Biochemist: The target is a DUF7793 domain-containing protein from a Flavobacteriales bacterium: MDRSILTMAARMMLTDDGRIIEVRFHEGRDLDVPGLMEVQKRRGELTRARCGMLSIFPPGTLSELAVMDVDFFGETNANEQLIALAIVTADDLGEAMSSLYYGYHPQAFPTRIFRDGPEARGWLLEMIARDGV

The starting minibinder is: MSRKVTKEDLEEILKELKEIYDEVVELIKDDEERRETLKKVMDILKKEIENASDEEKAEVLRKVLHFESILYFLRDKYKEEKQ

Here is the predicted structure of the unmutated complex.
């Protein structure tokens, strides 16, 4: 049974033989700075290994404005742990809003937005395989 | 006393949104990718306003107001970058 952590903003799980941190954000809840920062800070509780991260957002997810002004990954030194980040959005608006955020806060590791969870996971596994160089 | 959000309310807010949208697009005319993303959001919100059921209108208003706030944020940031 996979280990999971329930946070204010999301359920976090270690999946794919410890290679991916899966983050499933709660439905019906706006994102805020404390919630997103908690997710980033708790990455290390699931694994200490370099890994991929898969963030999954439900339909209609919005964020408080303060979220735009914070680089959650940079402030938590995510490039020390994360090989790549895949974001799965449920609708066109979520995809566009995610694109705005990551355009404003580009990351040192590959970051890509998907509409399909299996496609996102496949891409992450490819990136993880390449990192061994 | 609160009242229901109407299509006319949404269309009025959309006009306000368009004003700040045009300002931001002009400030970032050199950033084609970001301009295209902002246009996608505008197009999505226009469709939601057109198609929203009575039950959905309050949520659509929330999305429109949220994007308006983001546009003001981007305007301020791009003005700082242009200095």
């Amino acid at each position: 049974m996979d280990r999971s952590i329930l946070t204010m903003a999301a359920r976090m799980m270690l999946t794919d033989d410890g290679r991916i941190i899966e983050v499933r954000f709660h439905e019906g809840r706006d994102l805020d700075v404390p919630g997103l920062m908690e997710v980033q800070k708790r990455r290390g509780e699931l694994t200490r290994a370099r890994c991929g991260m898969l963030s999954i957002f439900p339909p209609g997810t919005l964020s408080e404005l303060a979220v735009m002004d914070v680089d959650f990954f940079g402030e938590t030194n995510a490039n020390e742990q994360l090989i790549a980040l895949a974001i799965v959005t449920a609708d066109d608006l979520g995809e566009a809003m995610s694109s705005l955020y990551y355009g404003y806060h580009p990351q040192a590791f590959p970051t890509r937005i998907f509409r399909d969870g299996p496609e996102a996971r496949g891409w992450l596994l490819e990136m993880i395989a390449r990192d061994g160089v | 006393m609160s009242r229901k959000v109407t299509k006319e309310d949404l269309e009025e807010i959309l006009k306000e949104l368009k004003e700040i949208y045009d300002e931001v697009v002009e400030l970032i005319k050199d950033d084609e990718e970001r301009r295209e993303t902002l246009k996608k959001v505008m197009d999505i919100l226009k469709k939601e306003i057109e198609n929203a059921s009575d039950e959905e209108k309050a949520e659509v208003l929330r999305k429109v107001l949220h994007f308006e706030s983001i546009l003001y944020f981007l305007r301020d940031k791009y003005k700082e970058e242009k200095q």

Structural biologist: All structures and binding outcomes here are computed predictions, not measurements.

Biochemist: The first round changes the binder's arginine 34 to glutamate, valine 41 to leucine and phenylalanine 73 to tyrosine. What happens?

Structural biologist: It is predicted to bind worse, so the starting design stays. Tyr73 gains a hydrogen bond to the target's Met68 backbone but leaves Leu65, and Leu41 adds contact with target Leu93. Those gains may not offset losing Arg34's hydrogen bond to the target's Gly103 backbone and binder Lys77's salt bridge to Asp69.

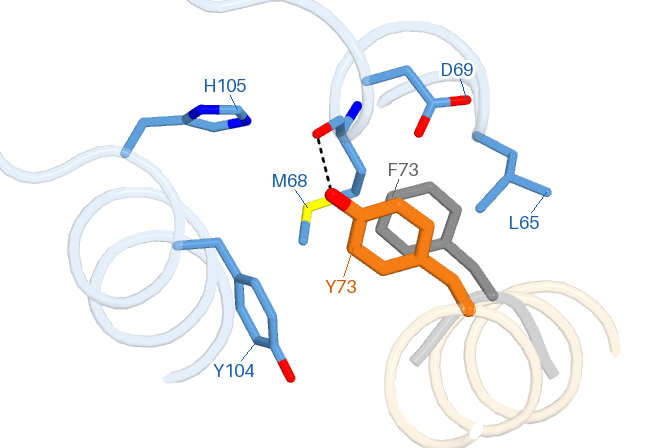
Phenylalanine 73 to tyrosine near target Met68, Asp69 and Tyr104, with the old side chain gray, the new orange and target residues blue. Each close-up shows one of several predicted models, with close polar atoms joined by dashes; the description keeps to bonds found in a majority of the models.

Biochemist: What about leucine 38 to isoleucine and isoleucine 70 to glycine?

Structural biologist: That is a far poorer predicted binder, with no reliable placement on the target. Leu38 rested against target Leu100, and Ile70 against Met68 and Met97. Glycine removes a hydrophobic side chain and can loosen helix 3, though either substitution could be responsible.

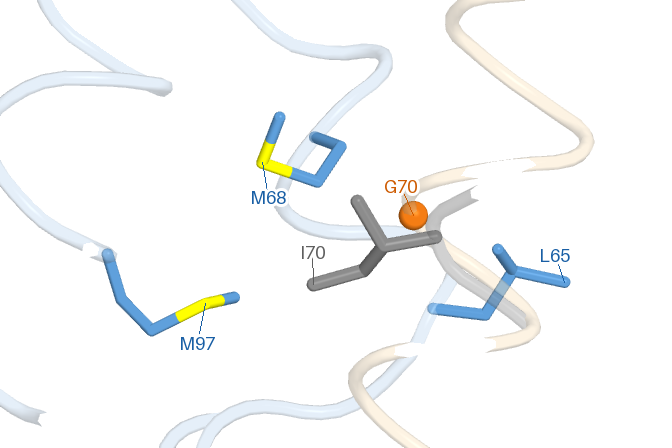
Isoleucine 70 to glycine near target Leu65, Met68 and Met97.

Biochemist: And isoleucine 44 to methionine, leucine 45 to arginine and isoleucine 70 to valine?

Structural biologist: Predicted binding is far worse, and no convincing complex forms. On helix 2, Ile44 and Leu45 both covered the target's Leu93. Arginine's charge plausibly suits that greasy spot badly, but it isn't tested alone.

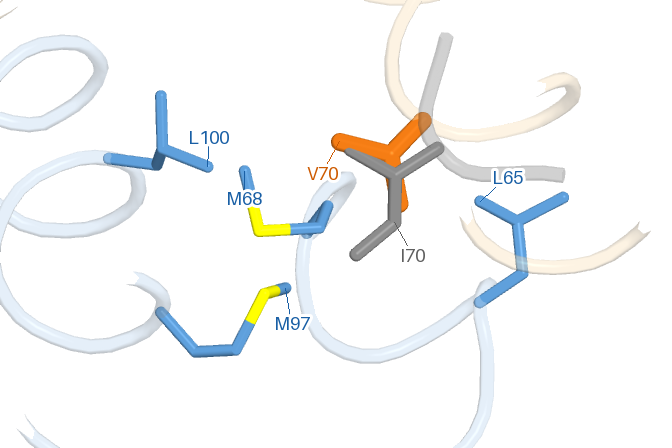
Isoleucine 70 to valine near target Met68 and Met97.

Biochemist: Next, valine 41 to tyrosine, arginine 62 to tyrosine and phenylalanine 73 to serine?

Structural biologist: This variant is predicted to bind far worse, with its position uncertain. Tyrosine may crowd Val41's seat on target Ala96 and Met97. Arg62's charge, which paired with target Asp30, is gone, as is Phe73's broad packing ring.

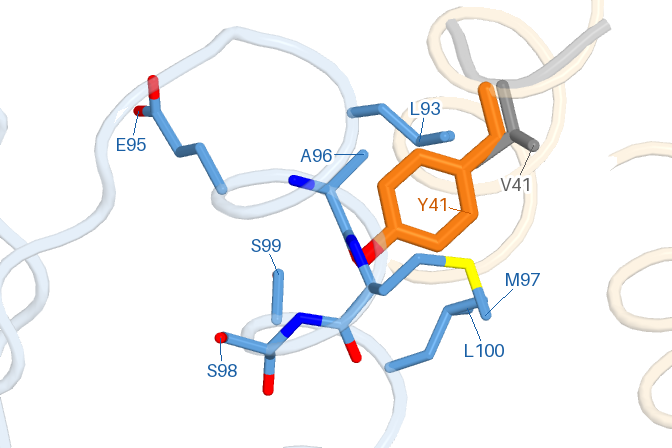
Valine 41 to tyrosine, overlaid on the earlier pose near target Ala96 and Met97.

Biochemist: How about threonine 37 to leucine and isoleucine 44 to valine?

Structural biologist: The pair is predicted to bind far better and becomes the best design so far. Position 37 trades target Ala96 for Ser99 while keeping Leu100, and Val44 retains Asp92 and Leu93. Binder Arg62 and Tyr78 gain hydrogen bonds to the target's Gly60 backbone and Tyr104, respectively, although Arg34 loses its own. The helices may settle more snugly, but neither substitution can take sole credit.

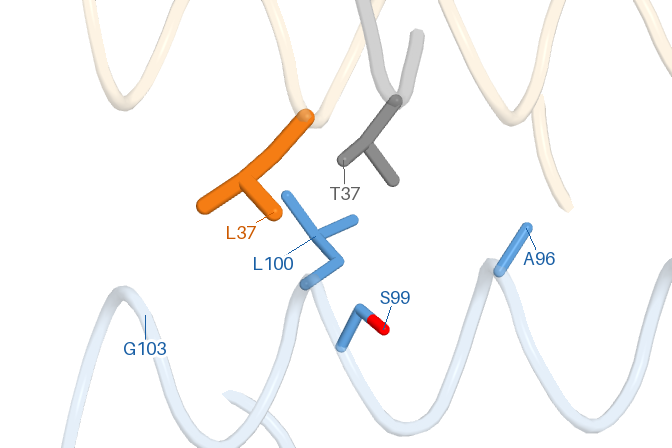
Threonine 37 to leucine near target Ala96, Ser99 and Leu100.

Biochemist: Then histidine 66 to asparagine and phenylalanine 67 to methionine?

Structural biologist: Predicted binding is about the same, so neither is kept. Asn66 preserves histidine's hydrogen bond to the target's Ser63 backbone, with less packing. Met67 settles against target Met97, which Phe67 only grazed.

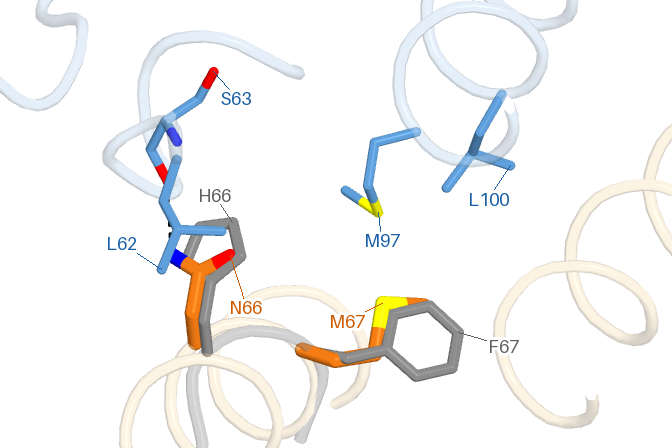
Histidine 66 to asparagine and phenylalanine 67 to methionine near target Ser63 and Met97.

Biochemist: What if phenylalanine 67 to methionine comes with isoleucine 70 to lysine?

Structural biologist: That makes a far poorer predicted binder, and it is dropped. Met67 again meets target Met97. Lys70 keeps isoleucine's contacts with target Leu65 and Met68, adds Met97 and hydrogen-bonds to Ser63. These contacts don't explain the decline.

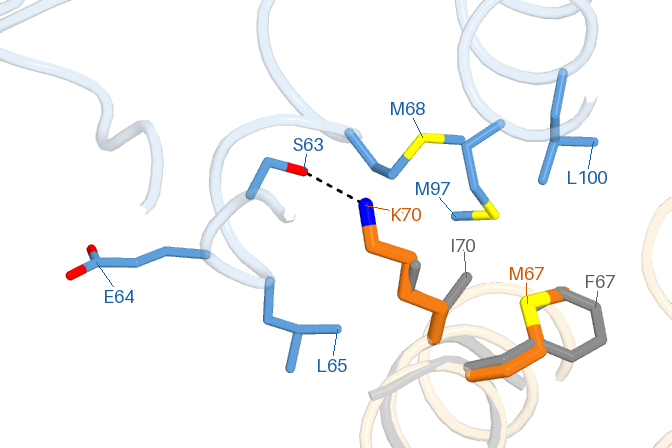
Isoleucine 70 to lysine and phenylalanine 67 to methionine near target Ser63, Met68 and Met97.

Biochemist: And glutamate 48 to leucine, histidine 66 to asparagine and isoleucine 70 to lysine?

Structural biologist: This combination is a better predicted binder and is carried forward. Lys70 lays its hydrocarbon stem along target Leu65, Met68 and Met97, and now hydrogen-bonds to Ser63's backbone as well as its side chain. Asn66 keeps its bond, binder Phe67 engages Met97, and Leu48, like glutamate, only brushes target Leu93. Lysine's value seems to depend on its neighbours, perhaps the smaller Asn66 or the retained Phe67.

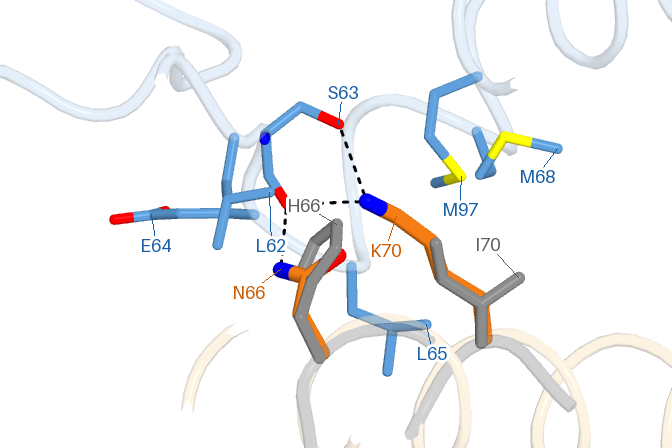
Isoleucine 70 to lysine and histidine 66 to asparagine near target Ser63, Leu65 and Met68.

Biochemist: Now leucine 37 to asparagine and lysine 63 to glutamine?

Structural biologist: The result is predicted to bind better, making it the best design so far. Asn37 keeps leucine's contacts with target Ser99 and Leu100, and its amide adds a hydrogen bond to the Ser99 backbone, which may help. Gln63 holds target Leu93 but releases Leu62. Binder Val41 and Phe67 also close onto Leu100, while Arg62 loses its bond to Gly60.

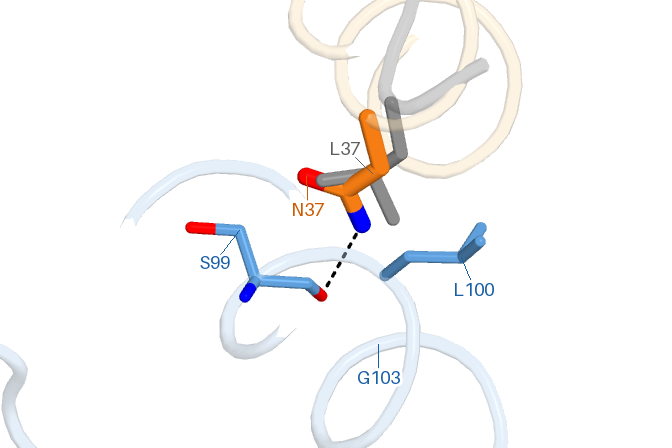
Leucine 37 to asparagine near target Ser99 and Leu100.

Biochemist: What follows from asparagine 66 to histidine, leucine 74 to glutamine and tyrosine 78 to valine?

Structural biologist: It is predicted to bind far worse. His66 keeps the bond to target Ser63, but polar Gln74 gives up leucine's hold on Leu100 and scarcely reaches Tyr104. Val78 loses tyrosine's contact with Tyr104 too. Uncovering that hydrophobic patch is a likely cost.

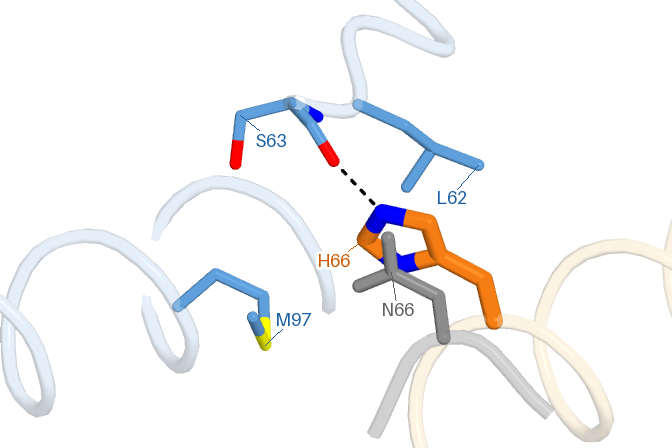
Asparagine 66 to histidine near target Leu62 and Ser63.

Biochemist: How do serine 69 to tyrosine and leucine 74 to isoleucine fare?

Structural biologist: They give a poorer predicted binder. Tyr69 only skims target Leu65, which serine sat against. Ile74 keeps target Tyr104 but misses Leu100, suggesting that shape matters here as well as hydrophobicity.

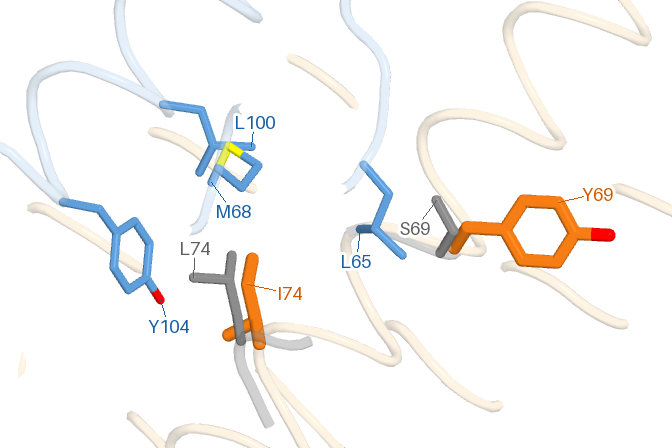
Leucine 74 to isoleucine and serine 69 to tyrosine near target Leu65, Leu100 and Tyr104.

Biochemist: And asparagine 66 to isoleucine with tyrosine 78 to leucine?

Structural biologist: The variant is predicted to bind far worse. Ile66 still touches target Leu62, but its side chain cannot hydrogen-bond to the Ser63 backbone. Leu78, like valine earlier, loses steady contact with target Tyr104. Either loss could matter.

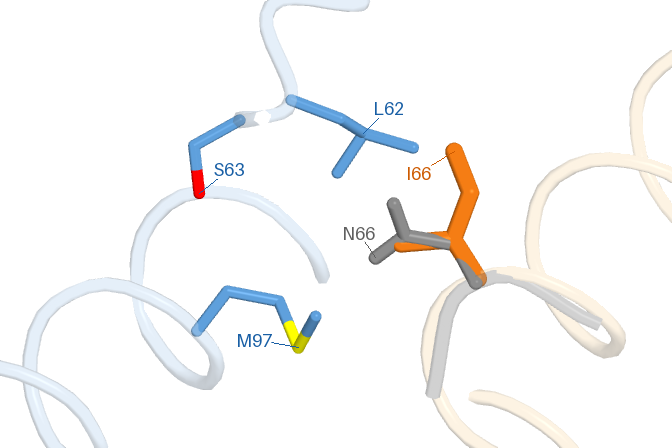
Asparagine 66 to isoleucine near target Leu62 and Ser63.

Biochemist: What about asparagine 37 to glutamine, phenylalanine 67 to isoleucine and phenylalanine 73 to arginine?

Structural biologist: Together they make a far poorer predicted binder. The longer Gln37 loses its footing on target Ser99 and Leu100, and Ile67 keeps only Met97. Arg73 forms a salt bridge with target Asp69 but abandons Met68 and Tyr104, probably a poor exchange for the ring's packing.

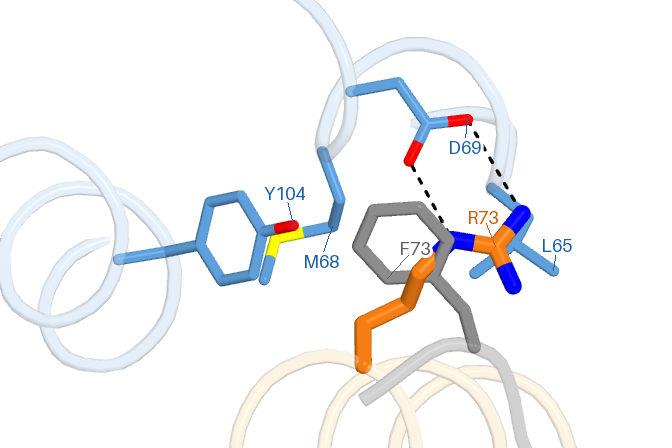
Phenylalanine 73 to arginine near target Met68, Asp69 and Tyr104.

Biochemist: Then leucine 48 to methionine and phenylalanine 67 to histidine?

Structural biologist: Predicted binding is far worse. Leu48 had settled onto target Leu93, which Met48 hardly reaches. His67 shifts from target Leu100 toward Leu93, and binder Asn37 and Leu38 also leave Leu100. A polar ring may disturb this hydrophobic cluster.

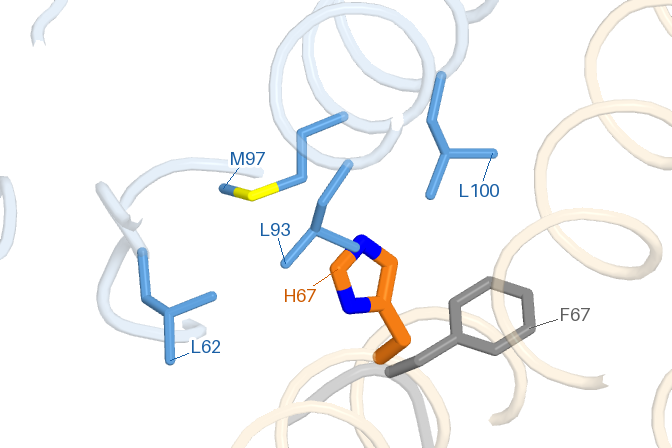
Phenylalanine 67 to histidine near target Leu93, Met97 and Leu100.

Biochemist: And glutamine 63 to glycine with phenylalanine 67 to serine?

Structural biologist: That design is predicted to bind far worse and finds no dependable pose. The original side chains covered target Leu93, Met97 and Leu100, so such small replacements probably leave a gap.

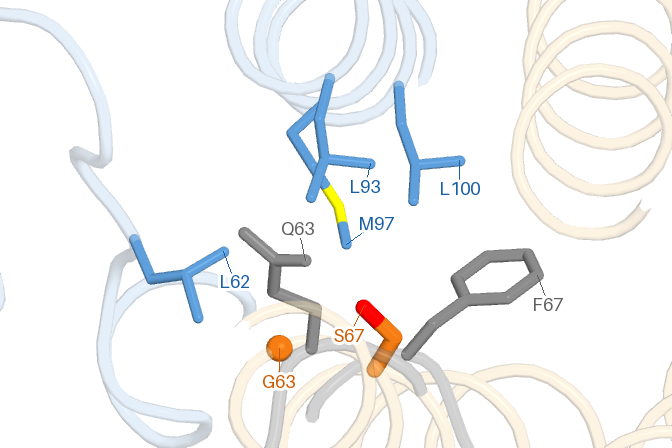
Phenylalanine 67 to serine and glutamine 63 to glycine, overlaid on the earlier pose near target Leu93, Met97 and Leu100.

Biochemist: How about valine 41 to tryptophan and arginine 62 to histidine?

Structural biologist: It is a far poorer predicted binder, without a trustworthy docked structure. Tryptophan may be too bulky where valine met target Ala96, Met97 and Leu100, and histidine is unlikely to sustain the salt bridge to Asp30.

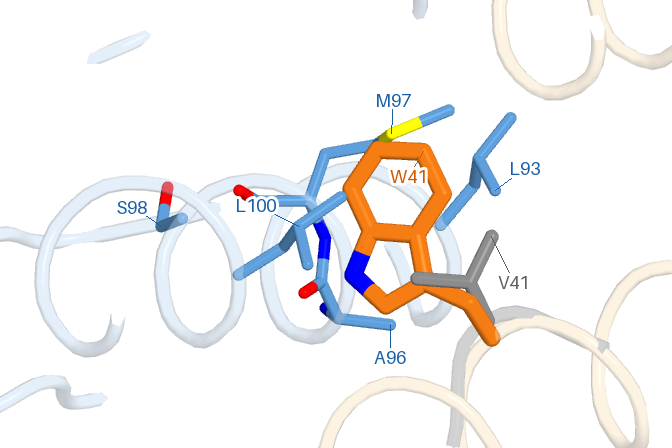
Valine 41 to tryptophan, overlaid on the earlier pose near target Ala96, Met97 and Leu100.

Biochemist: Which design is best overall?

Structural biologist: The one from round nine, carrying Asn37, Val44, Leu48, Gln63, Asn66 and Lys70. It is predicted to bind far better than the start, with a confidently modelled interface: MSRKVTKEDLEEILKELKEIYDEVVELIKDDEERRENLKKVMDVLKKLIENASDEEKAEVLRQVLNFESKLYFLRDKYKEEKQ

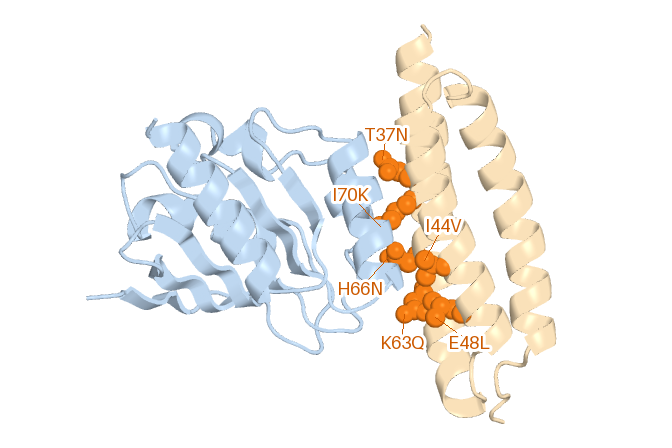
The final complex, with the target pale blue, the binder pale orange and changed side chains as orange spheres.

Biochemist: What does this target want from a binder?

Structural biologist: The predictions favor close hydrophobic packing over the target's Leu93, Ala96, Met97 and Leu100, supplied by binder Leu38, Val41, Val44, Leu45, Leu48 and Phe67. Binder Phe73, Leu74 and Tyr78 cover target Tyr104, with Phe73 also spanning Leu65 and Met68.

Around that core, they favor polar groups of suitable reach: binder Asn37 to the target's Ser99 backbone, and Asn66 with Lys70 to Ser63. Binder Lys47, Arg62 and Lys77 pair with target Asp92, Asp30 and Asp69, respectively.

They disfavor bulky rings at binder position 41, small or polar residues at 67, losing the hydrogen bond at 66, and removing the rings at 73 and 78. Because every substitution comes with others, these preferences remain inferences.